The target is a lipocalin-like protein from Olleya, or possibly one domain of it: MKYSFKLFFLLITSIALLSCNNNDDASNVNNTTTNPIIGDWLREDATDSFEYHIHFESENFGKIVTMVITEDNVISSANPFEWTIHNEILTIIDNEDFEHNTTVEYTDEGHLKIEGFSDLEFTKQ

The starting design is an 82-residue minibinder: MTLKDLFKKAFEFFMDNMPFDENGNSTQLLFNEKIKERLEEIAKEAGFDDYEVEVEDIYGEEIDGFIVSKGSIVKLITLKKK

Co-folded model of the target and the binder:
């Protein structure tokens, strides 16, 4: 088995799931607020003069937003993308229609890792 | 409030008011005038002297340690003392 299934010791908590009722939530789709990737994520290399954000929005829309502050100005960009996620595979289709296939993981602290996209972690804002 | 704090407010405004239509196309020309007006208002309220805000669309360039999308149109926001 690959490393991706060992990352969570949450396998121990899955043993604590003695009720099968929890497995029905995937079919219920009542989860209007809890897709964990939805939101604003700040890349870990942020400084007082540089921020790189990736936003995931509902309806599979997203944007990458950057800020660079110099002495006399700010350079700020936003680049839209479309995304889908299936079994931890995040597919990003950028604004030039190039497809990026990535793997999503969350650390124990809740940091987002997007392997194949960035070597840096993201913190939810 | 420092000048850097003013630029961070500009960035927050930009992030919150991103002008894309439902197809992901930018409506940037109309938005630039709103950025300029809002930032000049904020700068004046914060006590920065007679600063003028310029907003222009430029092609992005790779900057060492900071990534701006190369070949994309990005916003350059400049505060200039009058």
């Amino acid at each position: 088995m690959k490393y991706s299934f060992k990352l969570f010791f949450l396998l121990i908590t899955s043993i604590a799931l003695l009720s099968c009722n929890n497995n029905d939530d995937a079919s219920n789709v009542n989860n209007t607020t809890t897709n964990p990737i939805i939101g604003d994520w700040l890349r870990e290399d942020a400084t007082d003069s540089f921020e790189y954000h990736i936003h995931f929005e509902s309806e599979n829309f997203g944007k990458i937003v950057t800020m660079v502050i110099t002495e006399d100005n700010v350079i700020s960009s936003a680049n839209p993308f479309e995304w889908t996620i299936h079994n931890e595979i995040l597919t990003i289709i950028d604004n030039e229609d190039f497809e990026h296939n990535t793997t999503v993981e969350y650390t124990d602290e809740g940091h987002l890792k997007i392997e194949g996209f960035s070597d840096l972690e993201f913190t939810k804002q | 409030m420092t000048l850097k704090d003013l630029f961070k407010k500009a960035f927050e405004f930009f992030m919150d008011n991103m002008p894309f239509d439902e197809n992901g196309n930018s409506t940037q020309l109309l938005f630039n005038e709103k950025i300029k007006e809002r930032l000049e208002e904020i700068a004046k309220e914060a006590g920065f002297d007679d600063y003028e805000v310029e907003v222009e669309d430029i092609y992005g360039e790779e900057i060492d340690g900071f990534i701006v999308s190369k070949g994309s149109i990005v916003k350059l926001i400049t505060l200039k003392k009058k």

The site is mostly beta sheet. The binder's first helix lies across target H53, V65 and M67, near several acidic residues, while its second strand pairs with the target backbone at V74 and S76. All structures and binding outcomes here are computed predictions, and none has been measured. Each mutant is built on the best design so far, the incumbent, and compared with it.

Problem: Binder M15, in the helix, rests on target H53 and V65. What does M15K do?

Solution: It is predicted to boost binding greatly, and this mutant becomes the incumbent. In a shifted pose, the lysine keeps both neighbours, adds target H55 and forms a salt bridge with D40. Its hydrocarbon stem probably stands in for methionine while its charged tip reaches the acid.

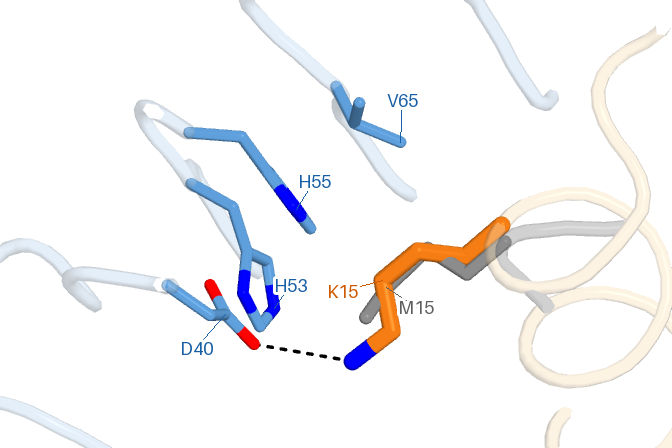
M15K beside target D40, H53, H55 and V65, with the old side chain gray, the new one orange and target residues blue. These views use one predicted model apiece and draw its polar contacts as dashes; a bond that most other predictions lack is treated as absent in the text.

Problem: In a binder loop, I58 grazes target I75 and Y59 has no steady partner. How do I58F and Y59W fare?

Solution: The mutant badly underperforms in silico. No reliable pose emerges, and the sparse original contacts don't explain why.

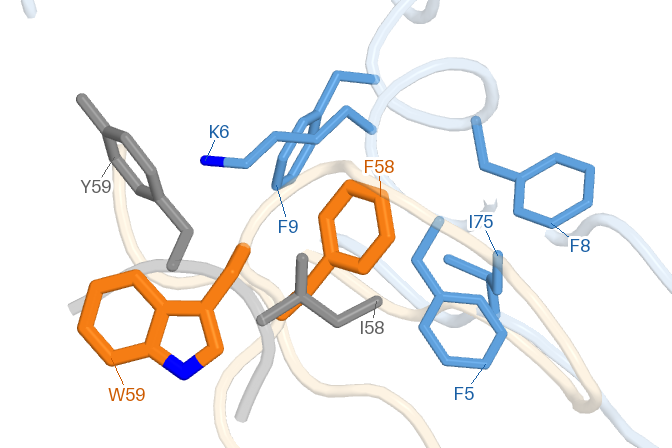
I58F and Y59W with target F5, K6, F8, F9 and I75.

Problem: In the helix, F7 sits against target I69 and D72 through V74, while K15 pairs with target D40. What about F7K with K15L?

Solution: The pair is expected to hurt severely. K7 retains target I69 and V74 and hydrogen-bonds to the backbone of T70 and E71, but L15 touches only target V65. Losing the salt bridge and losing the aromatic ring could both contribute.

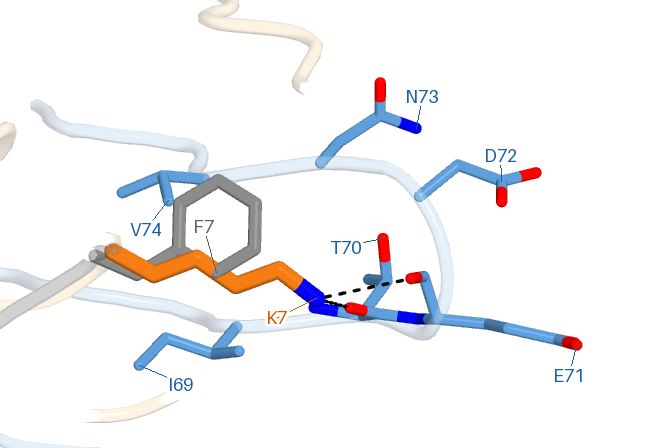
F7K beside target I69 through V74.

Problem: Helix residue F11 covers target H53 and V65 through M67, and strand residue I77 pairs with target V74. What follows from F11I and I77Y?

Solution: Predicted binding diminishes sharply. The binder docks differently, with I11 on target E51, H53 and M67, and Y77 pairing with target S76 instead. The altered side-chain sizes may disfavor the original strand alignment.

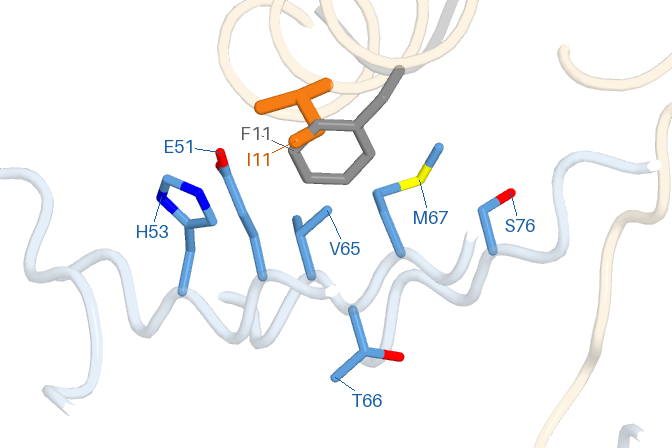
F11I among target E51, H53, V65, T66 and M67.

Problem: In the binder's loops, F20 contacts target F61, A78 and P80, and K70 brushes target N95. Do F20V and K70Y help or hurt?

Solution: They are expected to hurt a great deal. The binder cannot be placed with confidence, perhaps because valine covers less surface, though the tyrosine could also be responsible.

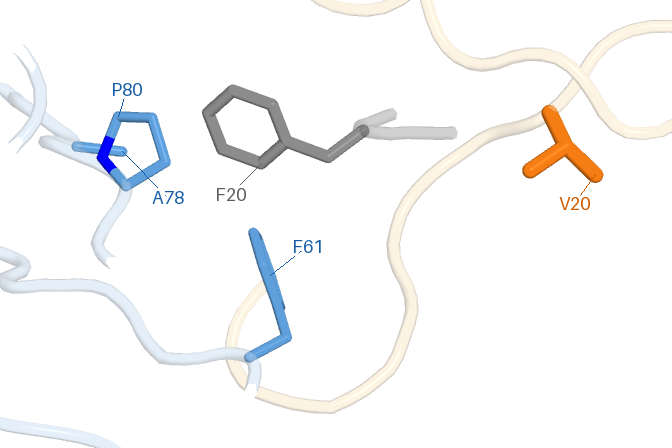
F20V near target F61, A78 and P80.

Problem: Binder K15 reaches across target H53, H55 and V65 to D40. What happens with K15H?

Solution: This mutant underperforms by a wide margin in silico and has no dependable pose. Histidine is shorter and mostly neutral, so it probably cannot maintain the salt bridge.

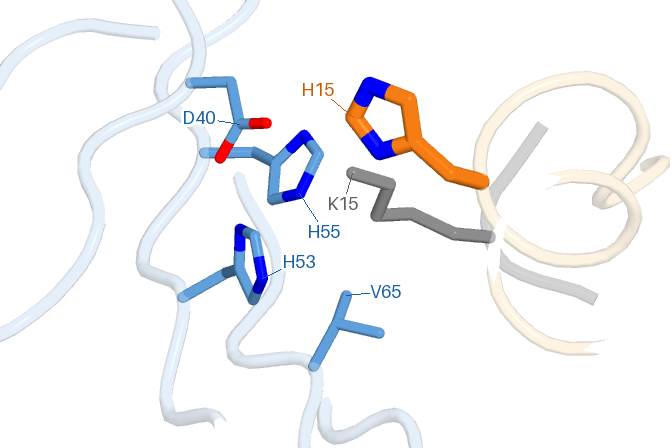
K15H with target D40, H53, H55 and V65.

Problem: Helix residue F14 lies on target V65 and S76 through A78, and strand residue I73 pairs with target A78. How do F14Q and I73Y compare?

Solution: They are predicted to diminish binding greatly. The pose shifts, and Q14 hydrogen-bonds to target S76 but leaves V65, while Y73 loses the backbone pairing. Either loss could outweigh the new bond.

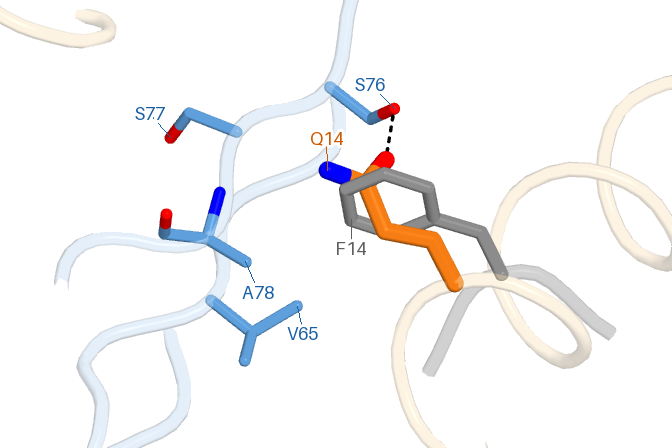
F14Q against target V65, S76, S77 and A78.

Problem: Binder F11 nestles against target H53, V65, T66 and M67. What does the extra hydroxyl of F11Y do?

Solution: It is expected to hurt. Tyrosine keeps target V65 through M67 and hydrogen-bonds to H53, but that bond may not repay the cost of taking the hydroxyl out of water.

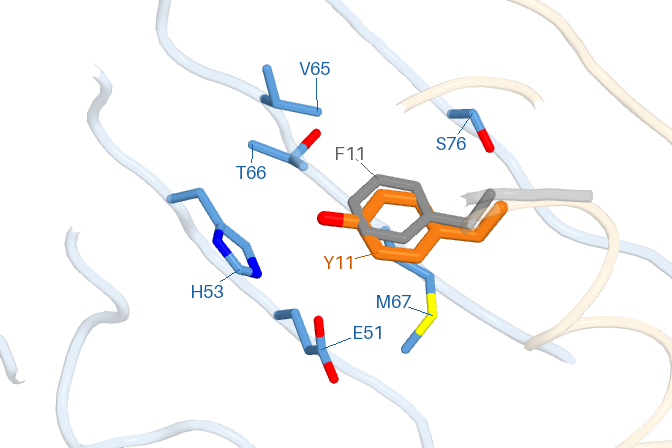
F11Y among target E51, H53, V65, T66 and M67.

Problem: On the binder's strand, K75 pairs backbone to backbone with target S76. What comes of reversing its charge with K75E?

Solution: Predicted binding diminishes steeply, and no trustworthy pose remains. Glutamate can make the same backbone bond, so the cause may be repulsion from this acidic target.

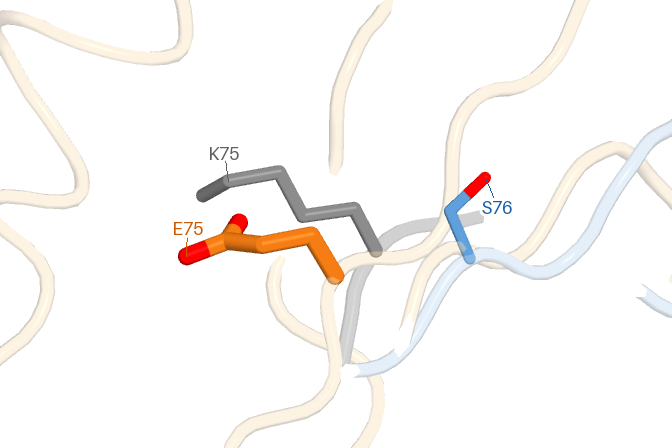
K75E beside target S76.

Problem: Helix residue F7 leans on target I69 and V74, and F14 on the patch around target V65. What is the effect of F7I plus F14M?

Solution: In silico, the mutant heavily underperforms, with its placement uncertain. Both replacements are hydrophobic, which suggests that ring size or shape matters at one position or both.

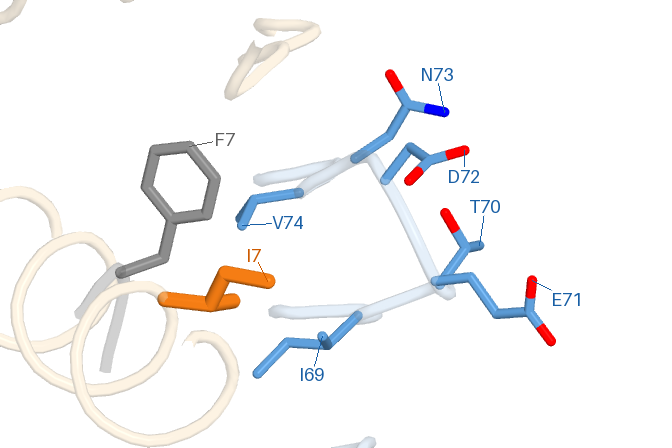
F7I beside target I69 through V74.

Problem: Helix residue K8, salt-bridged to target E51 in the starting design, now only skims target M67 and I69. What does K8A change?

Solution: The swap is expected to hurt badly, and it yields no convincing pose. Such light contacts don't account for this, but the positive charge may attract nearby target acids.

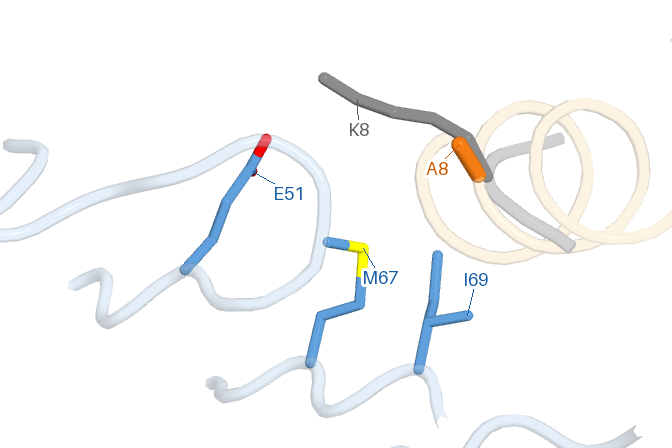
K8A with target E51, M67 and I69.

Problem: Binder F14 spans target V65 and S76 through A78. How does F14T do?

Solution: It is predicted to diminish binding drastically, leaving the pose unresolved. Threonine is probably too small to cover this patch, and its branched side chain suits helices poorly.

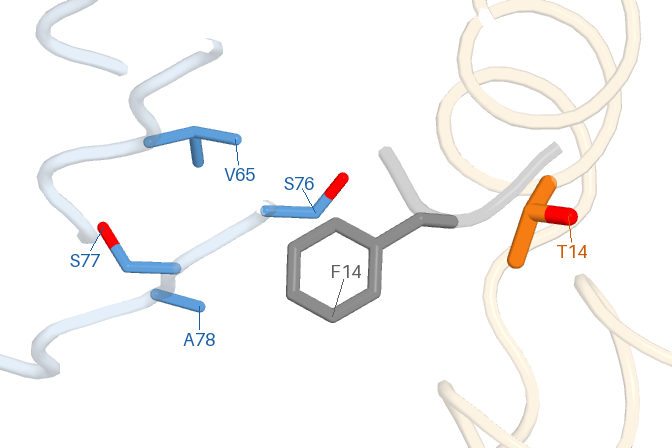
F14T against target V65, S76, S77 and A78.

Problem: Helix residue A10 lightly touches target V74, as strand residue T78 does target D72 and N73. What about A10Y with T78N?

Solution: The mutant strongly underperforms in silico. Y10 reaches target V65, M67 and S76, and N78 makes backbone hydrogen bonds with target D72 and N73. However, the pose shifts and binder K4 loses target D48 and S49, possibly because the bulky tyrosine displaces the helix.

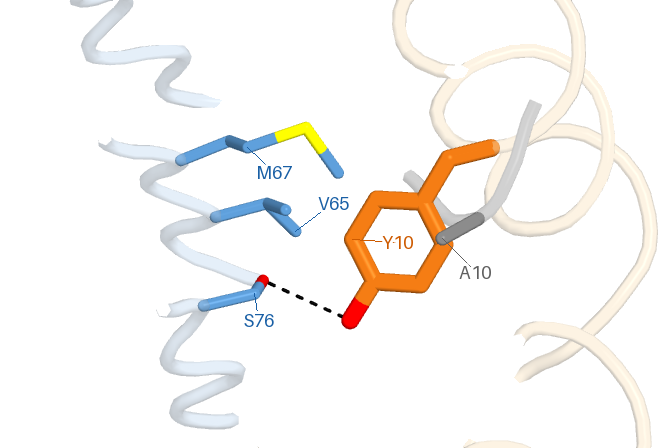
A10Y near target V65, M67 and S76.

Problem: Binder K8 is in faint contact with target M67 and I69, and loop residue E22 has no regular partner. What do K8R and E22L bring?

Solution: Together they are predicted to boost binding greatly, and both join M15K in the incumbent. R8 forms a salt bridge with target E51, hydrogen-bonds to the D48 backbone and lies against M67. As the pose shifts, L22 settles on target P80, and binder F20 gives up its contacts there. Arginine's broad charged group and leucine's nonpolar surface both plausibly suit these partners, so neither can take sole credit.

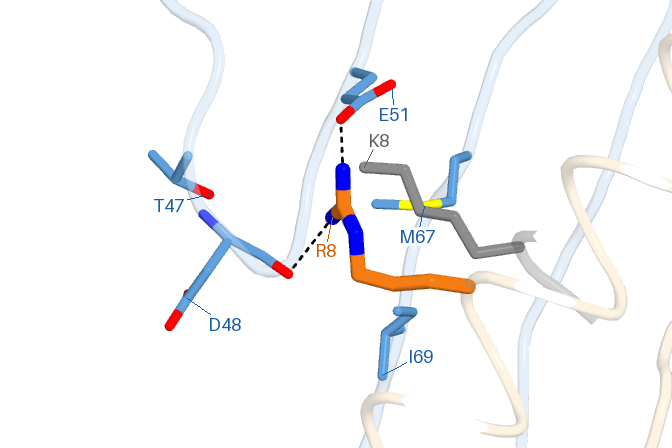
K8R with target T47, D48, E51, M67 and I69.

Problem: On the binder's strand, V74 touches target S77, and L76 touches target N73 and I75. How do V74Q and L76Q fare?

Solution: They are expected to hurt substantially. The glutamines keep those partners, but the pose moves and binder I73 stops packing against target A78. Polar amides probably make poorer neighbours for target I75.

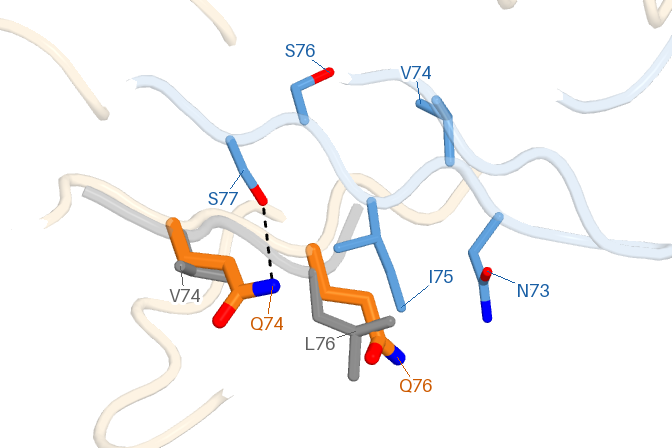
V74Q and L76Q along target N73 through S77.

Problem: Binder loop residue F66 has no lasting target contact in the incumbent. What does F66P do?

Solution: Predicted binding diminishes markedly. Proline touches target F117 in a shifted pose, while binder K70 loses its bond to target N95 and binder I73 its packing on target A78. Proline's rigid backbone may distort the loop leading into the strand.

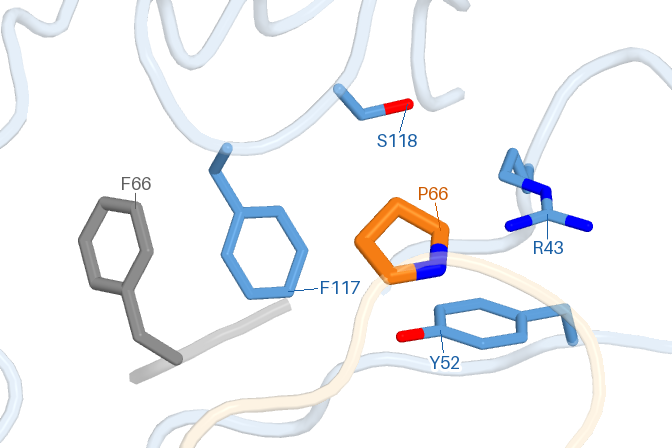
F66P with target R43, Y52, F117 and S118.

Problem: Binder G65, in the same loop, also lacks a steady target partner. What happens with G65D?

Solution: The mutant underperforms severely in silico. Aspartate finds no steady partner either, yet the binder docks differently. Contacts don't explain this, though the loop may need glycine's flexibility.

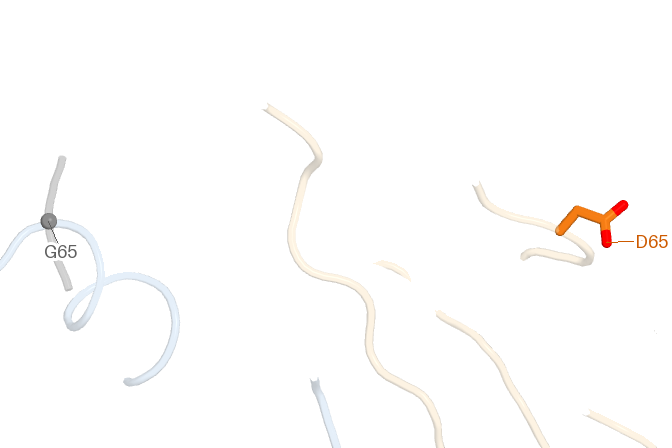
G65D, with no target residue close enough to draw.

The best design overall carries K8R, M15K and E22L. It far outperforms the start in silico and has a confidently predicted interface: MTLKDLFRKAFEFFKDNMPFDLNGNSTQLLFNEKIKERLEEIAKEAGFDDYEVEVEDIYGEEIDGFIVSKGSIVKLITLKKK

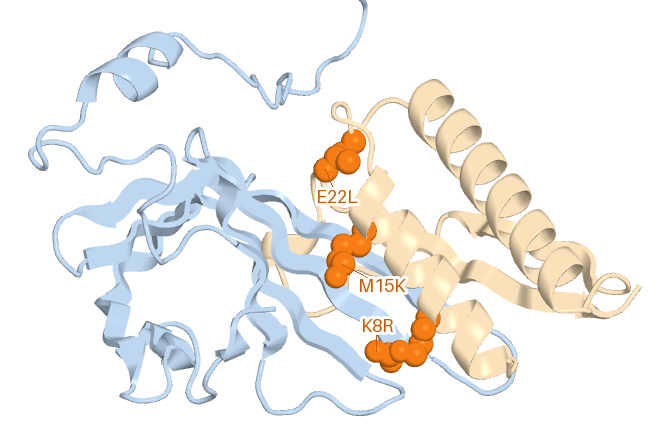
The final complex, with the target pale blue, the binder pale orange and the side chains changed from the start as orange spheres.

For this target, the predictions favor a helix with an aromatic centre and positive charges beside it. Binder F7 covers target I69 and V74, F11 covers target H53 and V65 through M67, and F14 covers target S76 through A78. Single swaps support phenylalanine at 11 and 14, while the case for 7 rests on paired swaps. Long, positive side chains suit binder positions 15 and 8, where they reach target D40 and E51, respectively. Leucine at 22 supplies a nonpolar partner for target P80, though its effect is never isolated.

The predictions also favor a binder strand whose I73, K75, I77 and L79 pair with the backbone of target A78, S76, V74 and D72, with hydrophobic side chains kept at binder 74 and 76. They disfavor smaller or more polar replacements for the helix's three interface rings, loss of charge at 8 or 15, an acid at 75, and aspartate at 65 or proline at 66. New contacts alone are a poor guide, since several mutants gain them and still lose predicted binding.